Engineer: The target is a STAS/SEC14 domain-containing protein from Cyanobacteriota.

Target sequence: MTTPTELRQRAIELVDRLPKEMLIEAVDLLESLCLKANQVGDEKPSTPEESALLQIIGRRLSPDDQKRLNDLRDRNEWDELSTAEHNELLAYEERVESLNVERVRALIELAKIRKVDLATLNGEFRSEETI

Starting minibinder: SRYREAENYRIRRLFLKLFREMGLEGMEDELDRIFEEVERTLAAGGRASRRAFFRAFQKRFIEFYSRAQQ

The predicted pose of the binder on its target:
């Protein structure tokens, strides 16, 4: 059993170990968690529907898949791919496109729930388009 | 360019399916107009990667949808 005090100390130690160039991302993650915690106190927490939509919007390829895709894209620019590698790239691109259309669908539904403009909402999640 | 057209048809089909699910069937001509505009713009710029086309088309789709909801 790990007490809250022990967990807090461990979190501090982990942050202290991060390189300075990664601290912005760490702060972004912590801010997201704080927003979640404040929703509990707000009496209007995210619904299961909103939480499911946010999960879809945040989907990423695995780091290994993203690295492979980036390599295939880069070498394709120079016509350096074999036929098998072209087929692999096509499969990756089709997977990414399907994920991105599902992301757009989720953004549309979330925009309806929050009663905000889709283009404005999409801009708030722009960093999540890098797939 | 013929193989490029086949690749781009899948992207169009994905967004057309989205249109139908969102109840926008009457706007298919505008989807086709956006598709043609993006093709023309990217051909003029000399860049024609599948990713570049998808990202440009997605951006214009979102802008169109936002205007249509106003």

Analyst: All structures and mutation effects here are inferred from computational predictions, not measured.

Engineer: What does M22W/R50W/R51K do to the binder?

Analyst: The predicted effect is strongly negative. Originally, binder Met22 rests against target Ile108, and binder Arg50 forms a salt bridge with target Glu97. Tryptophan adds bulk at both sites and removes that charge pairing. The candidate cannot be placed reliably, so its new contacts are unknown.

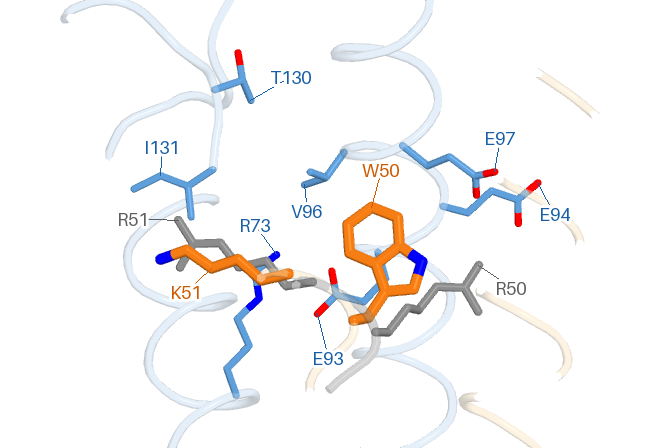
R50W/R51K near target Arg73, Glu93 and Glu97, with old side chains gray, new ones orange and target residues blue. The close-ups each come from a single predicted structure, whose polar contacts are dashed; only those that persist from model to model count as bonds in the text.

Engineer: And R50F/R51K/Y65Q, again from the start?

Analyst: This also has a large negative predicted effect, with no dependable pose. Phenylalanine cannot supply binder Arg50's charge, and glutamine is probably a poor substitute for binder Tyr65 against the target's hydrophobic Ile108 and Leu118.

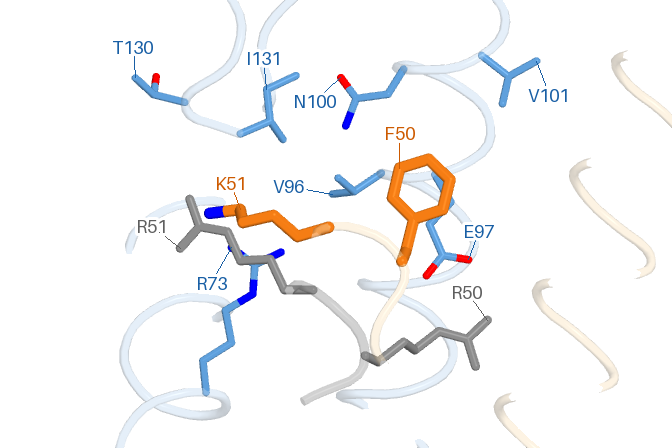
R50F/R51K overlaid on the earlier pose, beside target Arg73 and Glu97.

Engineer: How about I11R/R50N/I62V?

Analyst: The prediction is sharply negative. Binder Arg11 and Val62 keep their predecessors' partners, but Asn50 trades the salt bridge to target Glu97 for a hydrogen bond to Glu93. Binder Phe54 also leaves target Glu97 and Val101. Losing Arg50 is a plausible cause, though it is not isolated.

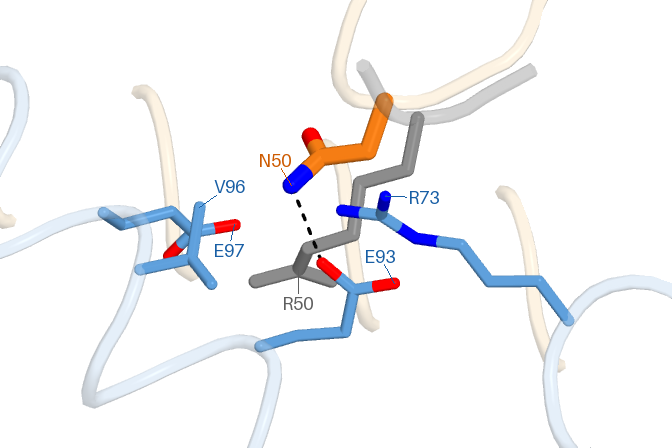
R50N near target Glu93 and Glu97, with the old binder overlaid on the new pose.

Engineer: What happens with A48H/Y51 substitution and a lysine at 55, that is, A48H/R51Y/R55K?

Analyst: The predicted effect is positive, making this the current lead. In the binder's third helix, Arg51 sat beside the like-charged target Arg73. Tyr51 instead lies against target Arg73, Thr130 and Ile131 and hydrogen-bonds to Thr130's backbone. Binder Phe54, Lys55 and Gln58 also engage that threonine, while His48 has no stable partner. Less repulsion and more contact with this target loop probably help.

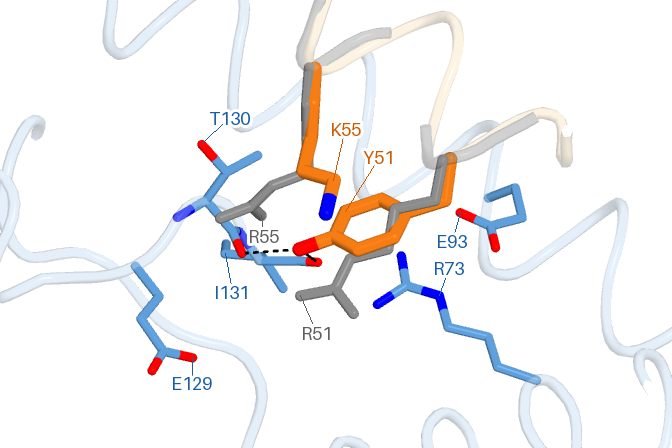
R51Y/R55K with target Arg73, Thr130 and Ile131.

Engineer: On that lead, what about S1R/L14H/F61L?

Analyst: It has a strongly negative predicted effect. Binder Leu14 touched target Glu97 and Val101, but the more polar histidine keeps only Val101. Binder Leu61 misses target Val104, which phenylalanine reached, and position 1 stays off the interface. Hydrophobic coverage of the target helix seems to suffer.

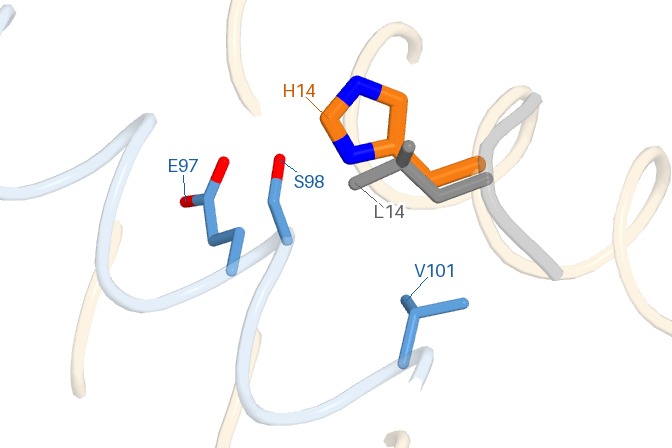
L14H beside target Glu97, Ser98 and Val101.

Engineer: And E7L/I11F/Y65M?

Analyst: The predicted effect is again very negative. Binder Leu7 gains target Leu90 and Glu93, and binder Phe11 stays on target Glu97. However, binder Met65 only grazes target Ile108 and Leu118, where tyrosine's ring sat. The pose also moves, making blame hard to assign.

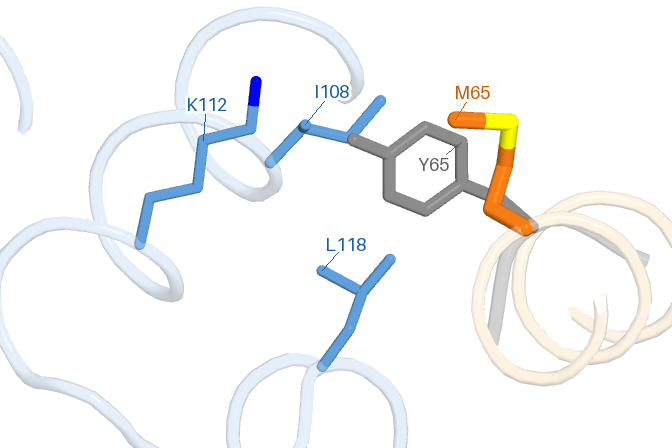
Y65M near target Ile108, Lys112 and Leu118.

Engineer: What does I62Y do alone?

Analyst: Its predicted effect is large and negative. Binder Ile62 fits against target Leu118, Ala119 and Asn122, whereas tyrosine exchanges Ala119 for Val104. Farther along the helix, binder Phe54 and Lys55 lose target Thr130, suggesting that the bigger ring disturbs how the helix sits.

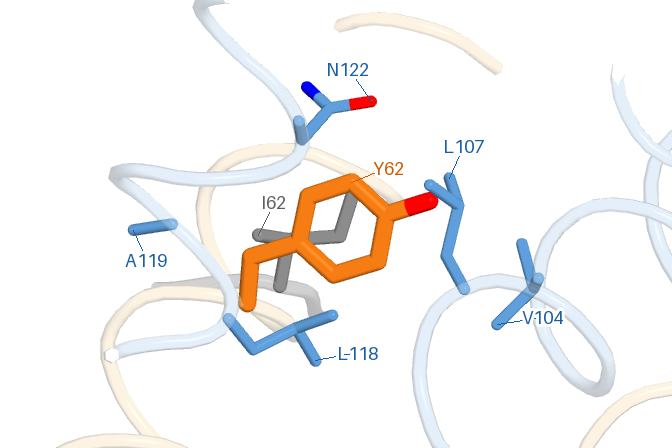
I62Y among target Val104, Leu118, Ala119 and Asn122.

Engineer: How does H48A/Y51R/Q58L fare?

Analyst: The effect is predicted to be negative. Binder Arg51 returns a positive charge beside target Arg73 and gives up Thr130 and Ile131. Binder Leu58 still touches target Val104 but cannot hydrogen-bond to Thr130. Either could matter, while binder position 48 remains unengaged.

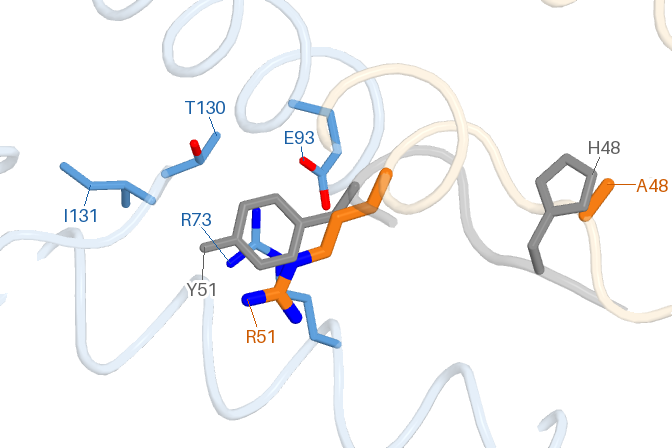
H48A/Y51R with target Arg73, Thr130 and Ile131.

Engineer: What about E21N?

Analyst: That mutation has a negative predicted effect. Binder Glu21 forms a salt bridge with target Arg105, while the shorter, neutral asparagine finds no lasting partner. Packing on target Thr130 also recedes. The charge pair appears useful.

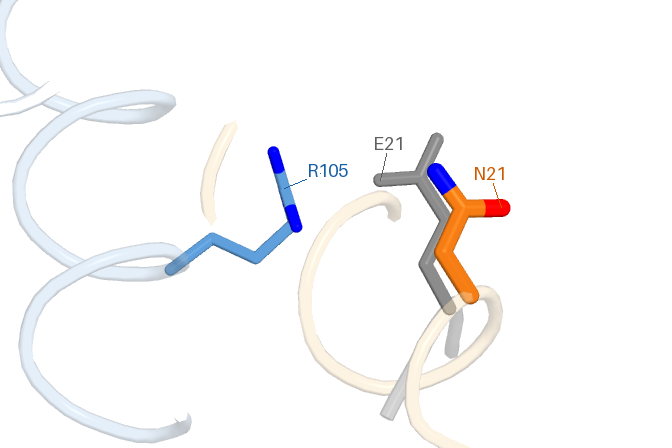
E21N beside target Arg105.

Engineer: And E7K/E21R/F61D?

Analyst: The prediction is heavily negative, and no reliable pose emerges. Binder Arg21 would presumably repel target Arg105, and binder Asp61 would put a charge where phenylalanine covered target Val104. Binder Glu7 had only brushed target Leu90.

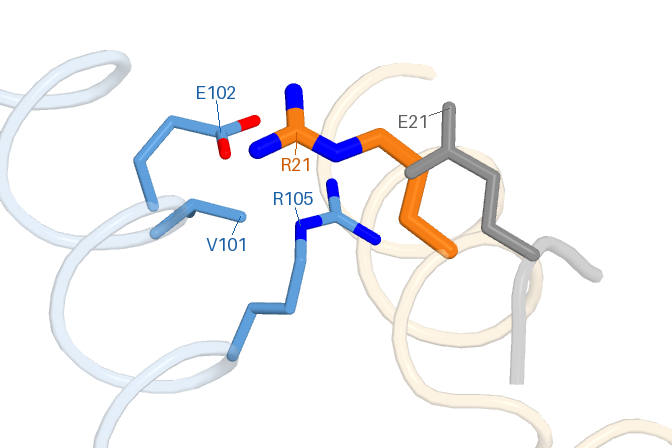
E21R overlaid on the earlier pose, near target Glu102 and Arg105.

Engineer: What comes of R2P/R10K/Y51H?

Analyst: The predicted effect is roughly neutral, so the current lead stays. Binder Lys10 replaces arginine's links to target Glu94, Glu97 and Ser98 with a salt bridge to Glu94. Binder His51 still touches target Arg73 and Ile131 and hydrogen-bonds to Arg73, though it loses Thr130. Binder Pro2 makes no steady contact. Another largely uncharged ring seems acceptable at 51.

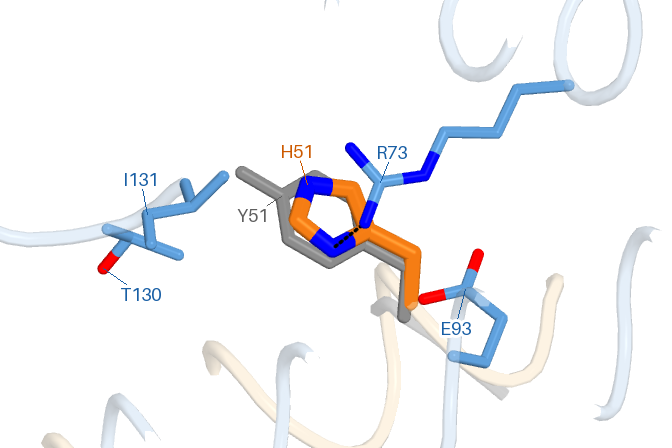
Y51H with target Arg73, Thr130 and Ile131.

Engineer: How about M22Q?

Analyst: Here the predicted effect is positive, and the candidate becomes the current lead. Binder Gln22 keeps methionine's contact with target Ile108 and adds a hydrogen bond to Lys112. Binder Leu18 now reaches that isoleucine too. Similar length with a polar tip apparently suits this edge of the hydrophobic patch.

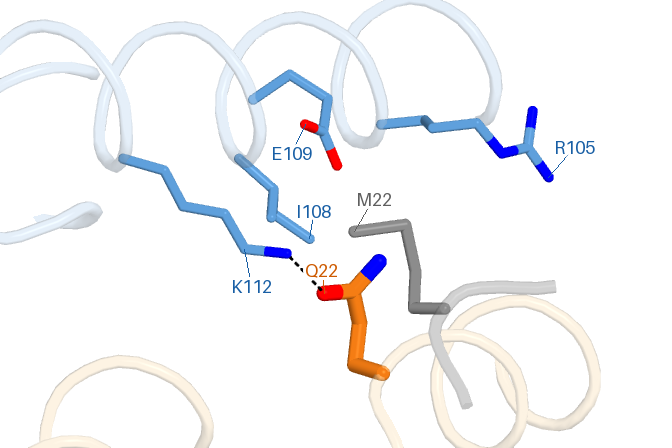
M22Q beside target Ile108 and Lys112.

Engineer: What does E5R/R12Y/F19L do on top of that?

Analyst: Its predicted effect is positive, so it takes over as the current lead. None of these positions steadily touches the target before or after. Binder Arg10 moves its salt bridge from target Glu97 to Glu94, but the contacts do not explain the gain.

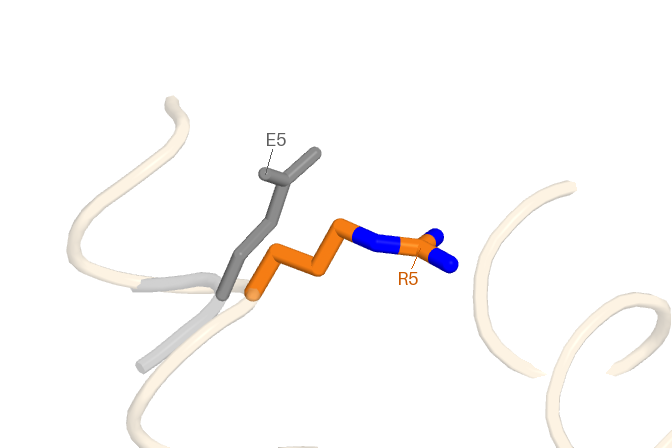
E5R, with no target residue near enough to draw.

Engineer: And I11Y/L18Y/Q58L?

Analyst: This comes out negative in the prediction. Binder Leu18 lay against target Val104, Arg105 and Ile108, while tyrosine sits over Glu97, Ser98 and Val101. Binder Tyr11 loses target Glu97, binder Leu58 loses the bond to target Thr130, and binder Glu21's salt bridge breaks. The larger rings may displace the first helix.

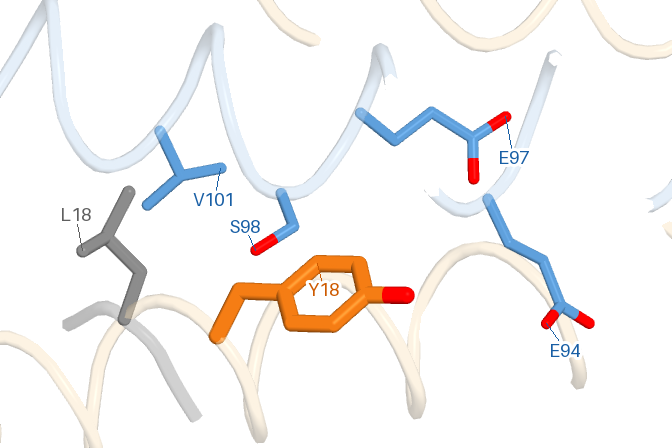
L18Y near target Glu97, Ser98 and Val101, with the old binder overlaid on the new pose.

Engineer: What about F15M/L18I/F54I?

Analyst: A large negative effect is predicted. Binder Phe54 spanned target Glu97, Asn100, Val101 and Thr130, but isoleucine retains only Glu97. Binder position 15 moves from target Val101 to Val104, and binder position 18 trades target Ile108 for Val101. The replacements probably fill the central interface less well.

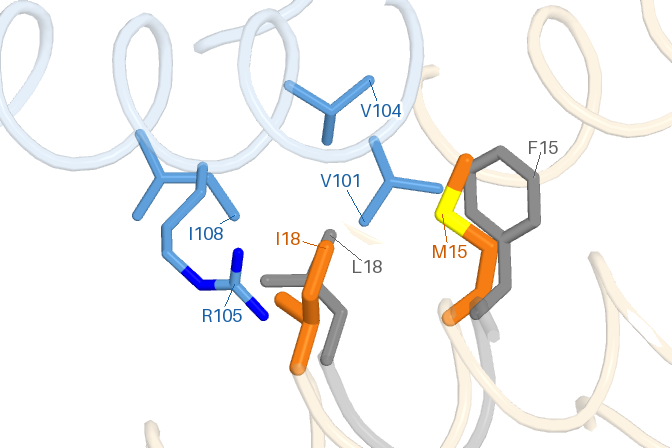
F15M/L18I against target Val101, Val104, Arg105 and Ile108.

Engineer: How does R50V/F54Y/Q58T do?

Analyst: The predicted effect is negative. Binder Val50 cannot keep the salt bridge to target Glu97. Binder Tyr54 leaves target Glu97 and Val101 and bonds to Ile131's backbone, which binder Tyr51 releases. Binder Thr58 bonds to target Asn100 instead of Thr130. The new bonds apparently do not offset the losses.

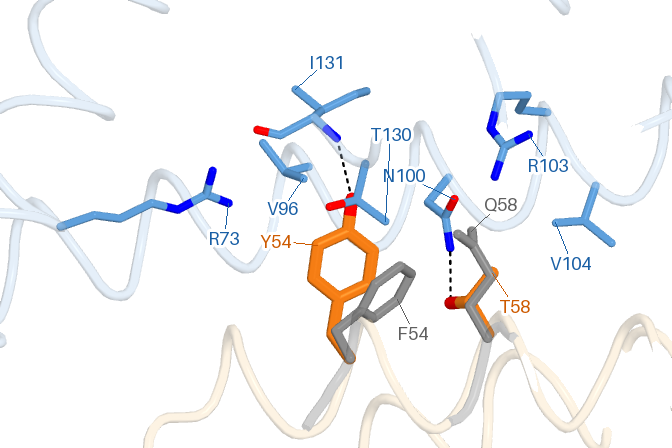
F54Y/Q58T with target Asn100, Val104, Thr130 and Ile131.

Engineer: Which candidate is best overall?

Analyst: The current lead, carrying E5R/R12Y/F19L/M22Q/A48H/R51Y/R55K. Relative to the start, the predicted effect is strongly positive, and the interface is modelled with confidence.

Its sequence: SRYRRAENYRIYRLFLKLLREQGLEGMEDELDRIFEEVERTLAAGGRHSRYAFFKAFQKRFIEFYSRAQQ

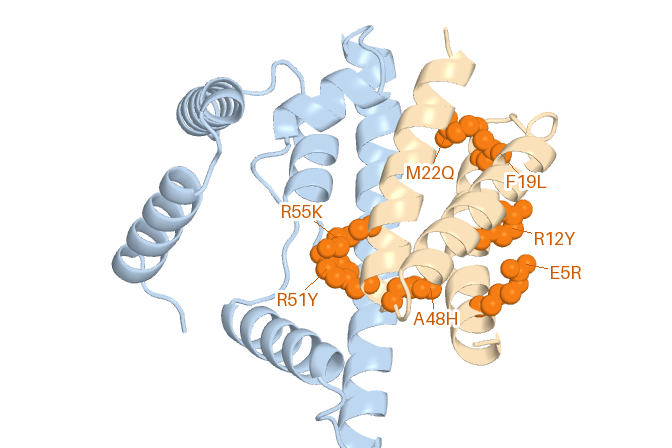
The final complex, with the target pale blue, the binder pale orange and side chains that differ from the start as orange spheres.

Engineer: What does this target want from a binder?

Analyst: The predictions favor hydrophobic coverage of target Val101, Val104, Ile108 and Leu118. The binder supplies it with aliphatic Leu14, Leu18 and Ile62 and aromatic Phe15, Phe54, Phe61 and Tyr65.

Around that core, they favor binder Glu21 opposite target Arg105, binder Gln22 by target Lys112, and binder Arg50 opposite target Glu97. An uncharged ring at binder position 51 suits target Arg73 and the nearby loop, where binder Gln58 bonds to target Thr130.

They disfavor a bulky ring at binder position 62, losing the charge at 21 or 50, a positive charge at 51, and smaller or more polar replacements in the core. Only positions 21, 22 and 62 have single-mutation evidence, so the other preferences are less certain.